The target is a NIPSNAP domain-containing protein from Actinomycetota: MGITAVTTWECTPASLPVLVEGSREAAPLHESMGAKNARLLRDSHGSNTVAHYALDFDSHEAYGAFIDAMRAHEWWSQLEAAVAEAHPNVLLKGTTVYYDVLSG

The starting antibody Fv, numbered sequentially along each chain: VH: EVQLQESGPSLVKPSQTLSLTCSVTGDSITRDYWSWIRKFPGNKLEYMGYISPSGSTKYHPSLKSRISITRDTSKNQYYLQLNSVTTEDTATYYCASQRKDVWGAGTTVTVSS VL: DIVLTQSPATLSVTPGDSVSLSCRASQSIVGALHWYQQKSHESPRLLIKYAKLLMSGIPSRFSGSGSGTDFTLSINSVETEDFGMYFCQQDMSSPRTFGGGTKLEIK

Predicted complex (target, then binder):
Amino acid sequence: MGITAVTTWECTPASLPVLVEGSREAAPLHESMGAKNARLLRDSHGSNTVAHYALDFDSHEAYGAFIDAMRAHEWWSQLEAAVAEAHPNVLLKGTTVYYDVLSG
Amino acid sequence: EVQLQESGPSLVKPSQTLSLTCSVTGDSITRDYWSWIRKFPGNKLEYMGYISPSGSTKYHPSLKSRISITRDTSKNQYYLQLNSVTTEDTATYYCASQRKDVWGAGTTVTVSS
Amino acid sequence: DIVLTQSPATLSVTPGDSVSLSCRASQSIVGALHWYQQKSHESPRLLIKYAKLLMSGIPSRFSGSGSGTDFTLSINSVETEDFGMYFCQQDMSSPRTFGGGTKLEIK
């Protein structure tokens, strides 16, 4: 059963390019650690202050291995520093993990 | 298009300070991590350190006591200083962008009496 | 420091041959392994990022594989412009390190 991990970001319009660039650079790293279909999503007609970074995984086990590898990588400390420097213009709001009940 | 070019002396005497400049065009120096890498005779590569978008630095532990990486955002340049050089510091020095994966052409520095 | 061991040190081949270059890490770097090519008098050029991702503008005859500690760069049907040095590099942990290189040369 596949899962999707969605990390929600809040940012000012002026800071959105920072989030976009950071996500574009991070996606290949995350995919090298077992993630699939990395994407950064925004409402096409709604708020421009929220974005969702979504990663797919084949299982909860794959997600767990990804988390361990990601937290061990130098990128993680660089992300923490970047978020601290951008505060409050870029906010990490949290990650929610879903499974797809339609695909089985 | 991001381009990087190293400049500085090709010959430095032992015990002196090696000073190099990297001139960056096509991107703001505040938007990337900017590295110095060197290649020794015999094809050994060493990652010397970087300066972050905020101006903070991280150095290879073996160089920490004598390396300094700085920048001038108004000139869009960043710099390497390596103190107390010896002949073992003879190498080709490269500047590089971490996020764009672009390297300068390199500059060869010989440390010799 | 994470040590990357490349083998063989030298590969002598004829254009058209297919080759594999090895890089072994002293501890797991998951997929944080990159491959560079450096020809005489040029700067290194990134070929493959994160073990398997072929960079834009790099010919499809290049491919990468591996995870954990054992990684391979493959060149299918070597061309004359492929001769030169190949380095692996890891960025899983600080300091970033390079392998000792493999020289690909004409037989």
């Amino acid at each position: 059963m596949g899962i999707t991990a969605v990390t929600t970001w809040e940012c000012t319009p002026a800071s959105l390019p920072v989030l976009v660039e950071g996500s574009r650079e991070a996606a290949p790293l995350h995919e090298s650690m077992g993630a699939k279909n990395a994407r950064l999503l925004r409402d096409s007609h709604g708020s421009n202050t929220v974005a969702h970074y979504a990663l797919d995984f084949d299982s909860h086990e794959a997600y767990g291995a990804f988390i361990d590898a990601m937290r061990a990588h130098e990128w993680w400390s660089q992300l923490e520093a970047a978020v601290a420097e951008a505060h409050p213009n870029v906010l990490l709001k949290g990650t929610t993990v879903y499974y797809d009940v339609l695909s089985g | 298009e991001v381009q990087l070019q190293e400049s500085g002396p090709s010959l430095v005497k032992p015990s002196q300070t090696l000073s190099l400049t990297c001139s960056v065009t096509g991107d703001s120096i505040t938007r990337d991590y900017w590295s110095w890498i060197r290649k020794f005779p015999g094809n050994k590569l060493e990652y010397m350190g970087y300066i972050s978008p905020s101006g903070s630095t991280k150095y290879h532990p073996s160089l920490k006591s004598r390396i300094s990486i700085t920048r001038d955002t108004s000139k869009n340049q960043y710099y390497l200083q390596l103190n107390s050089v010896t002949t073992e510091d003879t190498a080709t020095y490269y500047c590089a962008s971490q996020r764009k994966d672009v390297w300068g052409a390199g500059t060869t520095v010989t440390v010799s009496s | 420091d994470i040590v990357l061991t490349q083998s063989p040190a030298t590969l002598s081949v004829t254009p058209g041959d297919s080759v594999s270059l090895s890089c072994r890490a002293s501890q797991s770097i998951v997929g944080a392994l990159h491959w560079y090519q450096q020809k005489s008098h040029e700067s290194p050029r990134l070929l493959i990022k994160y073990a398997k991702l072929l960079m834009s503008g790099i010919p499809s005859r290049f491919s990468g594989s591996g995870s954990g500690t054992d990684f391979t760069l493959s060149i299918n049907s070597v061309e004359t412009e492929d001769f030169g040095m190949y380095f692996c590099q890891q960025d899983m942990s600080s300091p970033r390190t390079f392998g000792g290189g493999t020289k690909l040369e004409i037989k």

Every structure and binding outcome here is computed rather than measured.

Which way does heavy-chain p.Lys100Arg + light-chain p.Gly31Trp shift affinity from the starting design, our first reference? Sharply downward, by prediction. Lys100 originally forms a salt bridge with target Glu21, while Gly31 grazes target Ser32. The variant has no reliable pose. Arginine keeps the charge, so the bulky tryptophan is the likelier culprit.

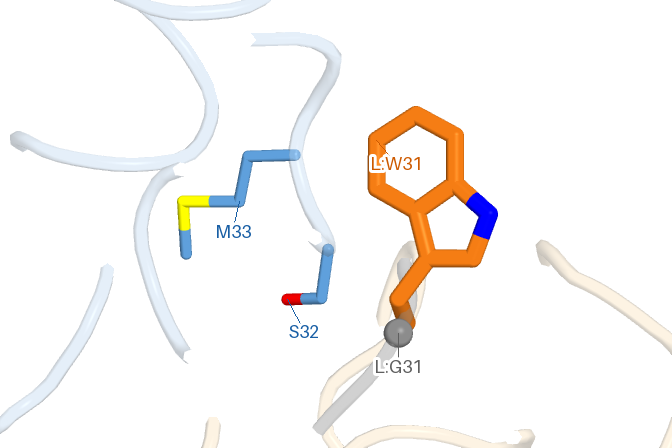
Light-chain p.Gly31Trp appears with the old residue gray, the new one orange, and target Ser32 and Met33 blue. Throughout, dashed lines are the polar contacts of just the one model drawn; the text follows the consensus of the predictions, so the two can differ.

Is heavy-chain p.Tyr33His + light-chain p.Gly31Asn favourable or unfavourable for binding? It is predicted to be strongly unfavourable. Tyr33 rests against target Gln78 in the reference, but the variant cannot be placed with confidence. A smaller ring may weaken that packing, or asparagine may crowd target Ser32.

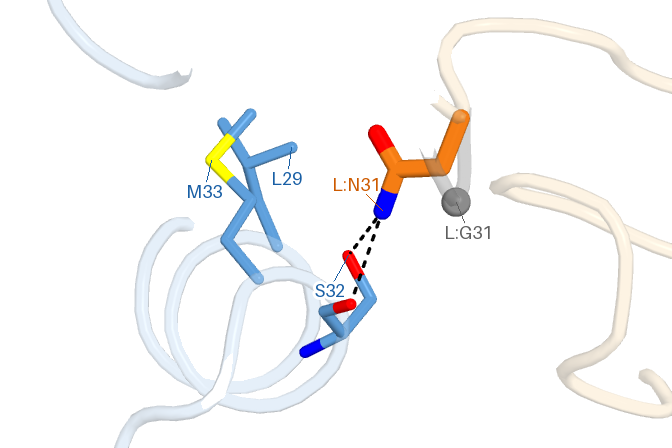
Light-chain p.Gly31Asn is shown with target Leu29, Ser32 and Met33.

Does light-chain p.Ala32Thr + p.Tyr50Lys improve complementarity? No, modelled binding worsens greatly. In the reference, Ala32 brushes target His73, and Tyr50 covers target Pro28, Leu29 and Ser32. No dependable pose emerges, perhaps because a flexible, charged lysine poorly replaces a ring on this largely nonpolar patch.

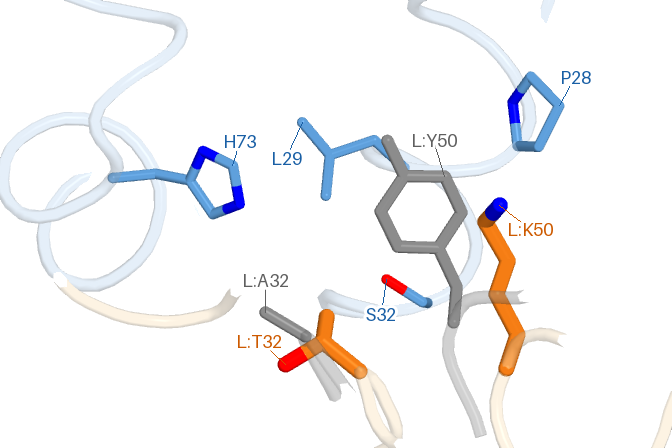
Light-chain p.Ala32Thr + p.Tyr50Lys is shown with target Pro28, Leu29, Ser32 and His73.

Can the heavy-chain p.Arg99Trp + light-chain p.Met92Tyr variant out-bind the reference? No, it is predicted to fall far short. Arg99 ordinarily pairs with target Glu25, while Met92 lies against target Ala72 and His73 and makes a backbone hydrogen bond to Glu74. The new pose is uncertain, but tryptophan cannot keep the salt bridge, and tyrosine may fit less readily than pliable methionine.

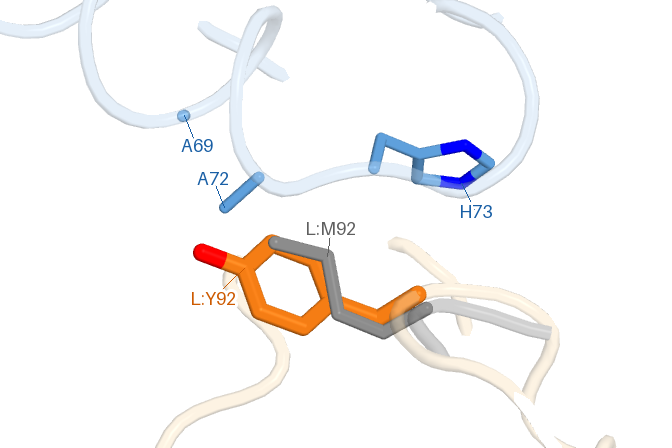
Light-chain p.Met92Tyr is shown with target Ala69, Ala72 and His73.

Is light-chain p.Tyr50Glu + p.Ser94Asp predicted to improve on the reference? No, it is a large step backward, with no trustworthy pose. The ring covering target Pro28 and Leu29 is gone again, and aspartate puts a possibly repulsive charge where Ser94 skims target Glu74.

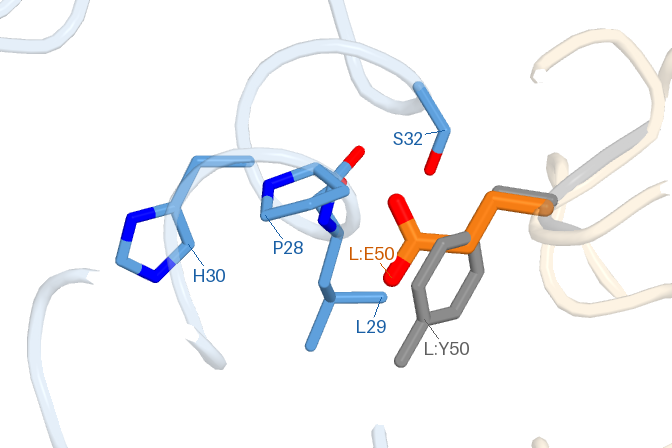
Light-chain p.Tyr50Glu is overlaid on the reference pose with target Pro28, Leu29, His30 and Ser32.

Is light-chain p.Val30Glu + p.Gly31Tyr bad news for binding? Yes, predicted binding suffers badly. Val30 originally meets target Met33 and Ala69, nonpolar neighbours unlikely to welcome a carboxylate, and tyrosine adds bulk beside target Ser32. Without a credible pose, either explanation remains tentative.

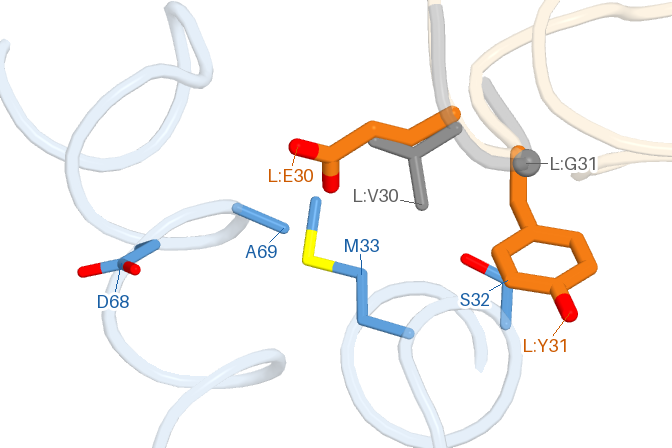
Light-chain p.Val30Glu + p.Gly31Tyr is overlaid on the reference pose with target Ser32, Met33, Asp68 and Ala69.

In which direction does light-chain p.Val30Ile + p.Gly31Leu move affinity? Downward; it is expected to drop. Ile30 keeps target Ala69 but loses Met33, while Leu31 presses against target Ser32. That added contact brings no net benefit, suggesting that position 31 is best left small.

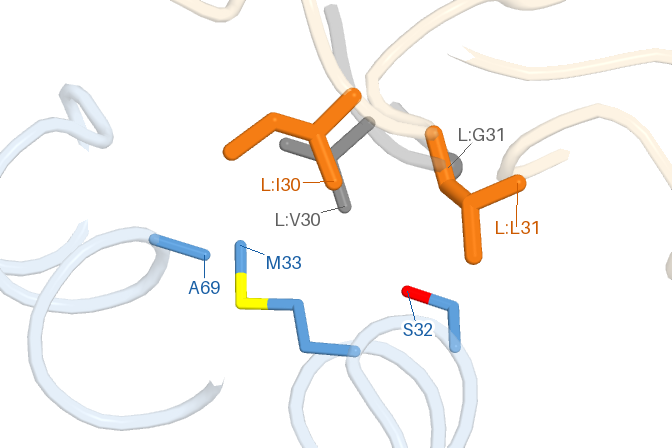
Light-chain p.Val30Ile + p.Gly31Leu is shown with target Ser32, Met33 and Ala69.

Would you call heavy-chain p.Asp101Gly + light-chain p.Val30Tyr favourable or unfavourable? Favourable, by prediction, and this variant becomes the reference. Tyr30 contacts target Ala69 but no longer Met33, and position 101 has no steady target contact before or after. Elsewhere, heavy-chain Tyr50 gains a hydrogen bond to target Gln78. The antibody may settle differently, but neither mutation can be credited alone.

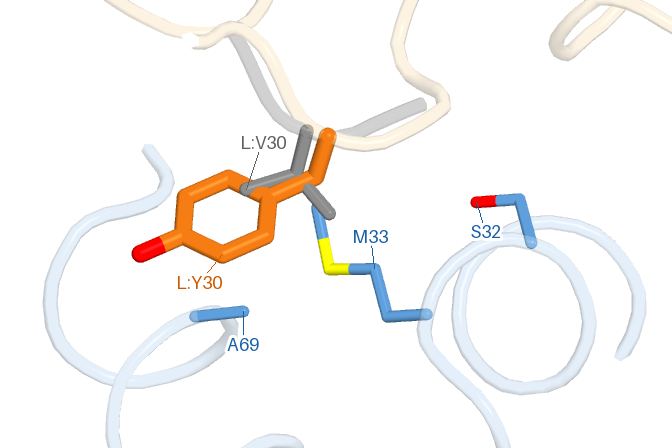
Light-chain p.Val30Tyr is shown with target Ser32, Met33 and Ala69.

Does heavy-chain p.Pro53Lys + light-chain p.Ser93Tyr make the interface more complementary? Yes, computed binding improves, and both mutations are kept. Neither original residue engages the target steadily; now Lys53 forms a salt bridge with target Glu25, and Tyr93 just reaches target Ala72. Heavy-chain Tyr33 also gains a hydrogen bond to target Gln78, heavy-chain Lys58 a salt bridge to target Glu74, and light-chain Gly31 a backbone hydrogen bond to target Ser32. Better charge pairing plausibly contributes, though the mutations are not tested separately.

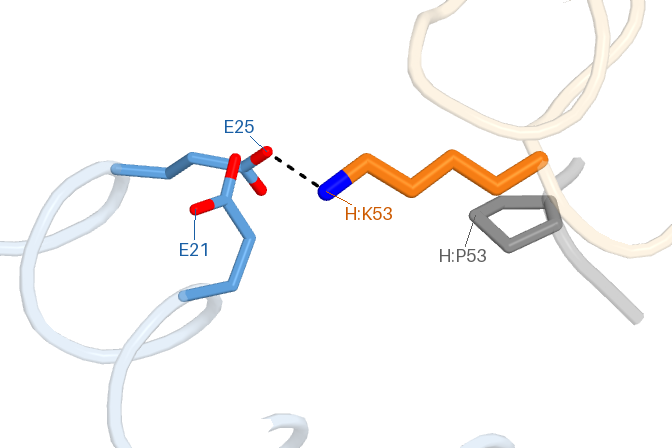
Heavy-chain p.Pro53Lys is shown with target Glu21 and Glu25.

Can heavy-chain p.Arg99Tyr + light-chain p.Tyr30Lys bind more tightly than this reference? No, it falls short in the prediction. Lys30 still meets target Ala69. Tyr99 stays against target Glu25 and hydrogen-bonds to Gln78, but the salt bridge is gone, and heavy-chain Asp32 now sits near the like-charged Glu25. Heavy-chain Tyr33 also loses its bond to target Gln78, and light-chain Met92 its packing with target Ala72. Poorer charge matching probably plays a part.

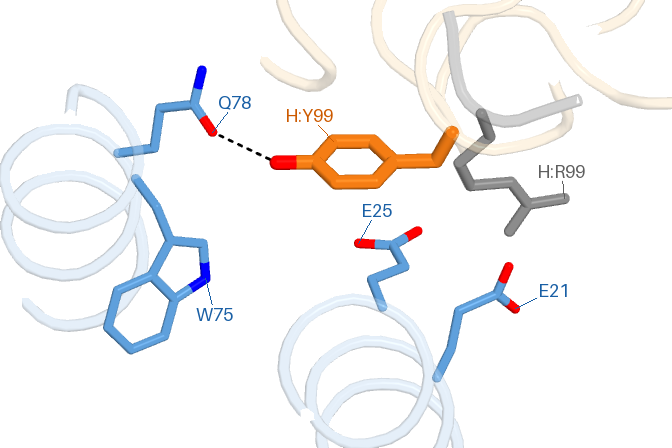
Heavy-chain p.Arg99Tyr is shown with target Glu21, Glu25, Trp75 and Gln78.

Would you expect light-chain p.Ala32Val to improve on the reference? Yes, it is a predicted improvement and is carried forward. Alanine only grazes target Ser32, whereas valine nestles against target Leu29 and Met33. Its branched side chain appears to fill a small hydrophobic gap.

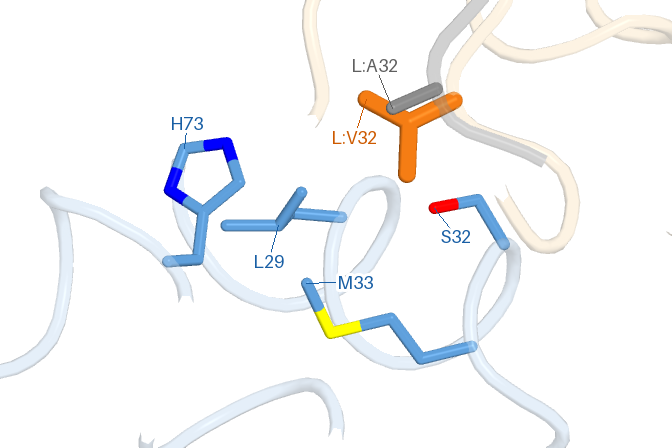
Light-chain p.Ala32Val is shown with target Leu29, Ser32, Met33 and His73.

Does light-chain p.Val32Ile spell trouble for binding? Yes, modelled binding suffers, so valine stays. Isoleucine reaches the same target residues, Leu29 and Met33, but light-chain Met92 loses its contact with Met33. The extra carbon seems to displace a useful neighbour.

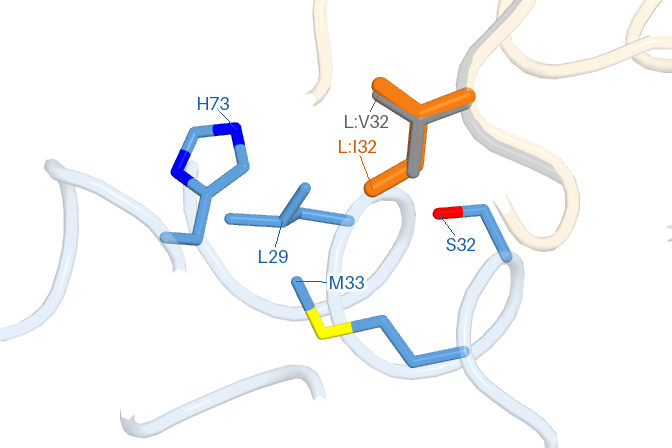
Light-chain p.Val32Ile is shown with target Leu29, Ser32, Met33 and His73.

Which way does heavy-chain p.Arg31Leu + p.Tyr50Phe push affinity? Neither way; predicted affinity is about the same, and the reference stands. Position 31 gives up a glancing contact with target Glu21. Phe50 still lies against target Glu74 but, lacking a hydroxyl, loses the hydrogen bonds to Glu74 and Gln78. Target Gln78 also trades its bond with heavy-chain Tyr33 for bonds with heavy-chain Ser52 and the Ser54 backbone, which may compensate.

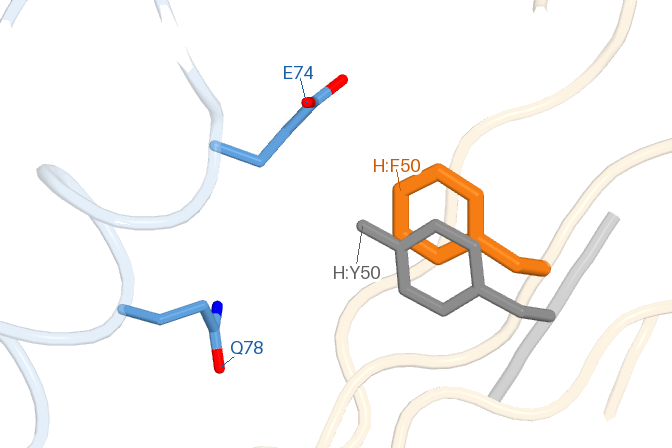
Heavy-chain p.Tyr50Phe is shown with target Glu74 and Gln78.

Is light-chain p.Met92Val favourable or unfavourable? Strongly unfavourable, as computed. Methionine spans target Met33, Ala69, Ala72 and His73, while valine merely brushes Ala72, His73 and Glu74. Light-chain Tyr93 picks up packing with target Ala72, but that apparently cannot replace methionine's reach.

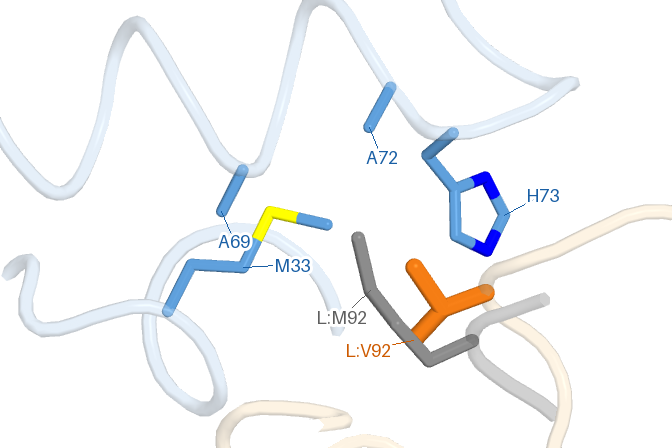
Light-chain p.Met92Val is shown with target Met33, Ala69, Ala72 and His73.

Can the light-chain p.Val32Leu + p.Tyr50Met variant out-bind the reference? No, its predicted binding is far weaker. Leu32 adds target Ser32 and His73 to valine's contacts, yet light-chain Met92 again loses target Met33. Met50 touches the same residues as tyrosine, but without a flat ring. Crowding, loss of the aromatic surface or both may be responsible.

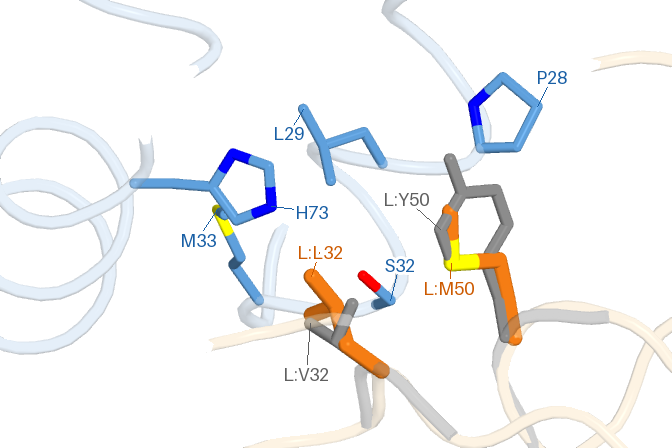
Light-chain p.Val32Leu + p.Tyr50Met is shown with target Pro28, Leu29, Ser32, Met33 and His73.

The best design combines heavy-chain p.Pro53Lys + p.Asp101Gly with light-chain p.Val30Tyr + p.Ala32Val + p.Ser93Tyr. Its interface is confidently modelled, and it is predicted to bind far better than the starting design.

Its sequence is: VH: EVQLQESGPSLVKPSQTLSLTCSVTGDSITRDYWSWIRKFPGNKLEYMGYISKSGSTKYHPSLKSRISITRDTSKNQYYLQLNSVTTEDTATYYCASQRKGVWGAGTTVTVSS VL: DIVLTQSPATLSVTPGDSVSLSCRASQSIYGVLHWYQQKSHESPRLLIKYAKLLMSGIPSRFSGSGSGTDFTLSINSVETEDFGMYFCQQDMYSPRTFGGGTKLEIK

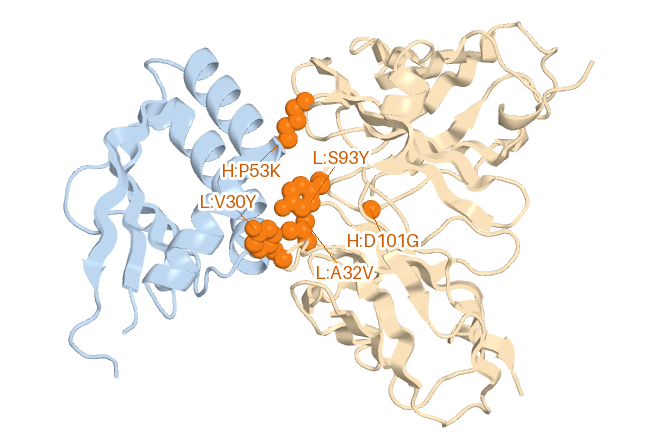
The final complex shows the target in pale blue, the antibody in pale orange and the mutated side chains as orange spheres.

The predictions favour positive side chains facing this target's glutamates: heavy-chain Lys53 and Arg99 at target Glu25, and heavy-chain Lys58 and light-chain Arg96 at target Glu74. Heavy-chain Tyr33 and Tyr50 supply hydrogen bonds to target Gln78, though these look replaceable.

On the nonpolar surface, they favour closely sized light-chain residues: aromatic Tyr50 over target Pro28 and Leu29, compact Val32 against target Leu29 and Met33, and long, flexible Met92 reaching from target Met33 to His73. Light-chain Tyr30 covers target Ala69, while light-chain Gly31 and Asp91 add backbone hydrogen bonds with target Ser32 and His73, respectively.

The clearest predicted costs come from enlarging light-chain Val32 or shortening light-chain Met92 to valine. Paired mutations also argue, less directly, against giving light-chain Gly31 a side chain, removing the light-chain Tyr50 ring, neutralising heavy-chain Arg99, or adding acidic residues beside the nonpolar patch or target Glu74.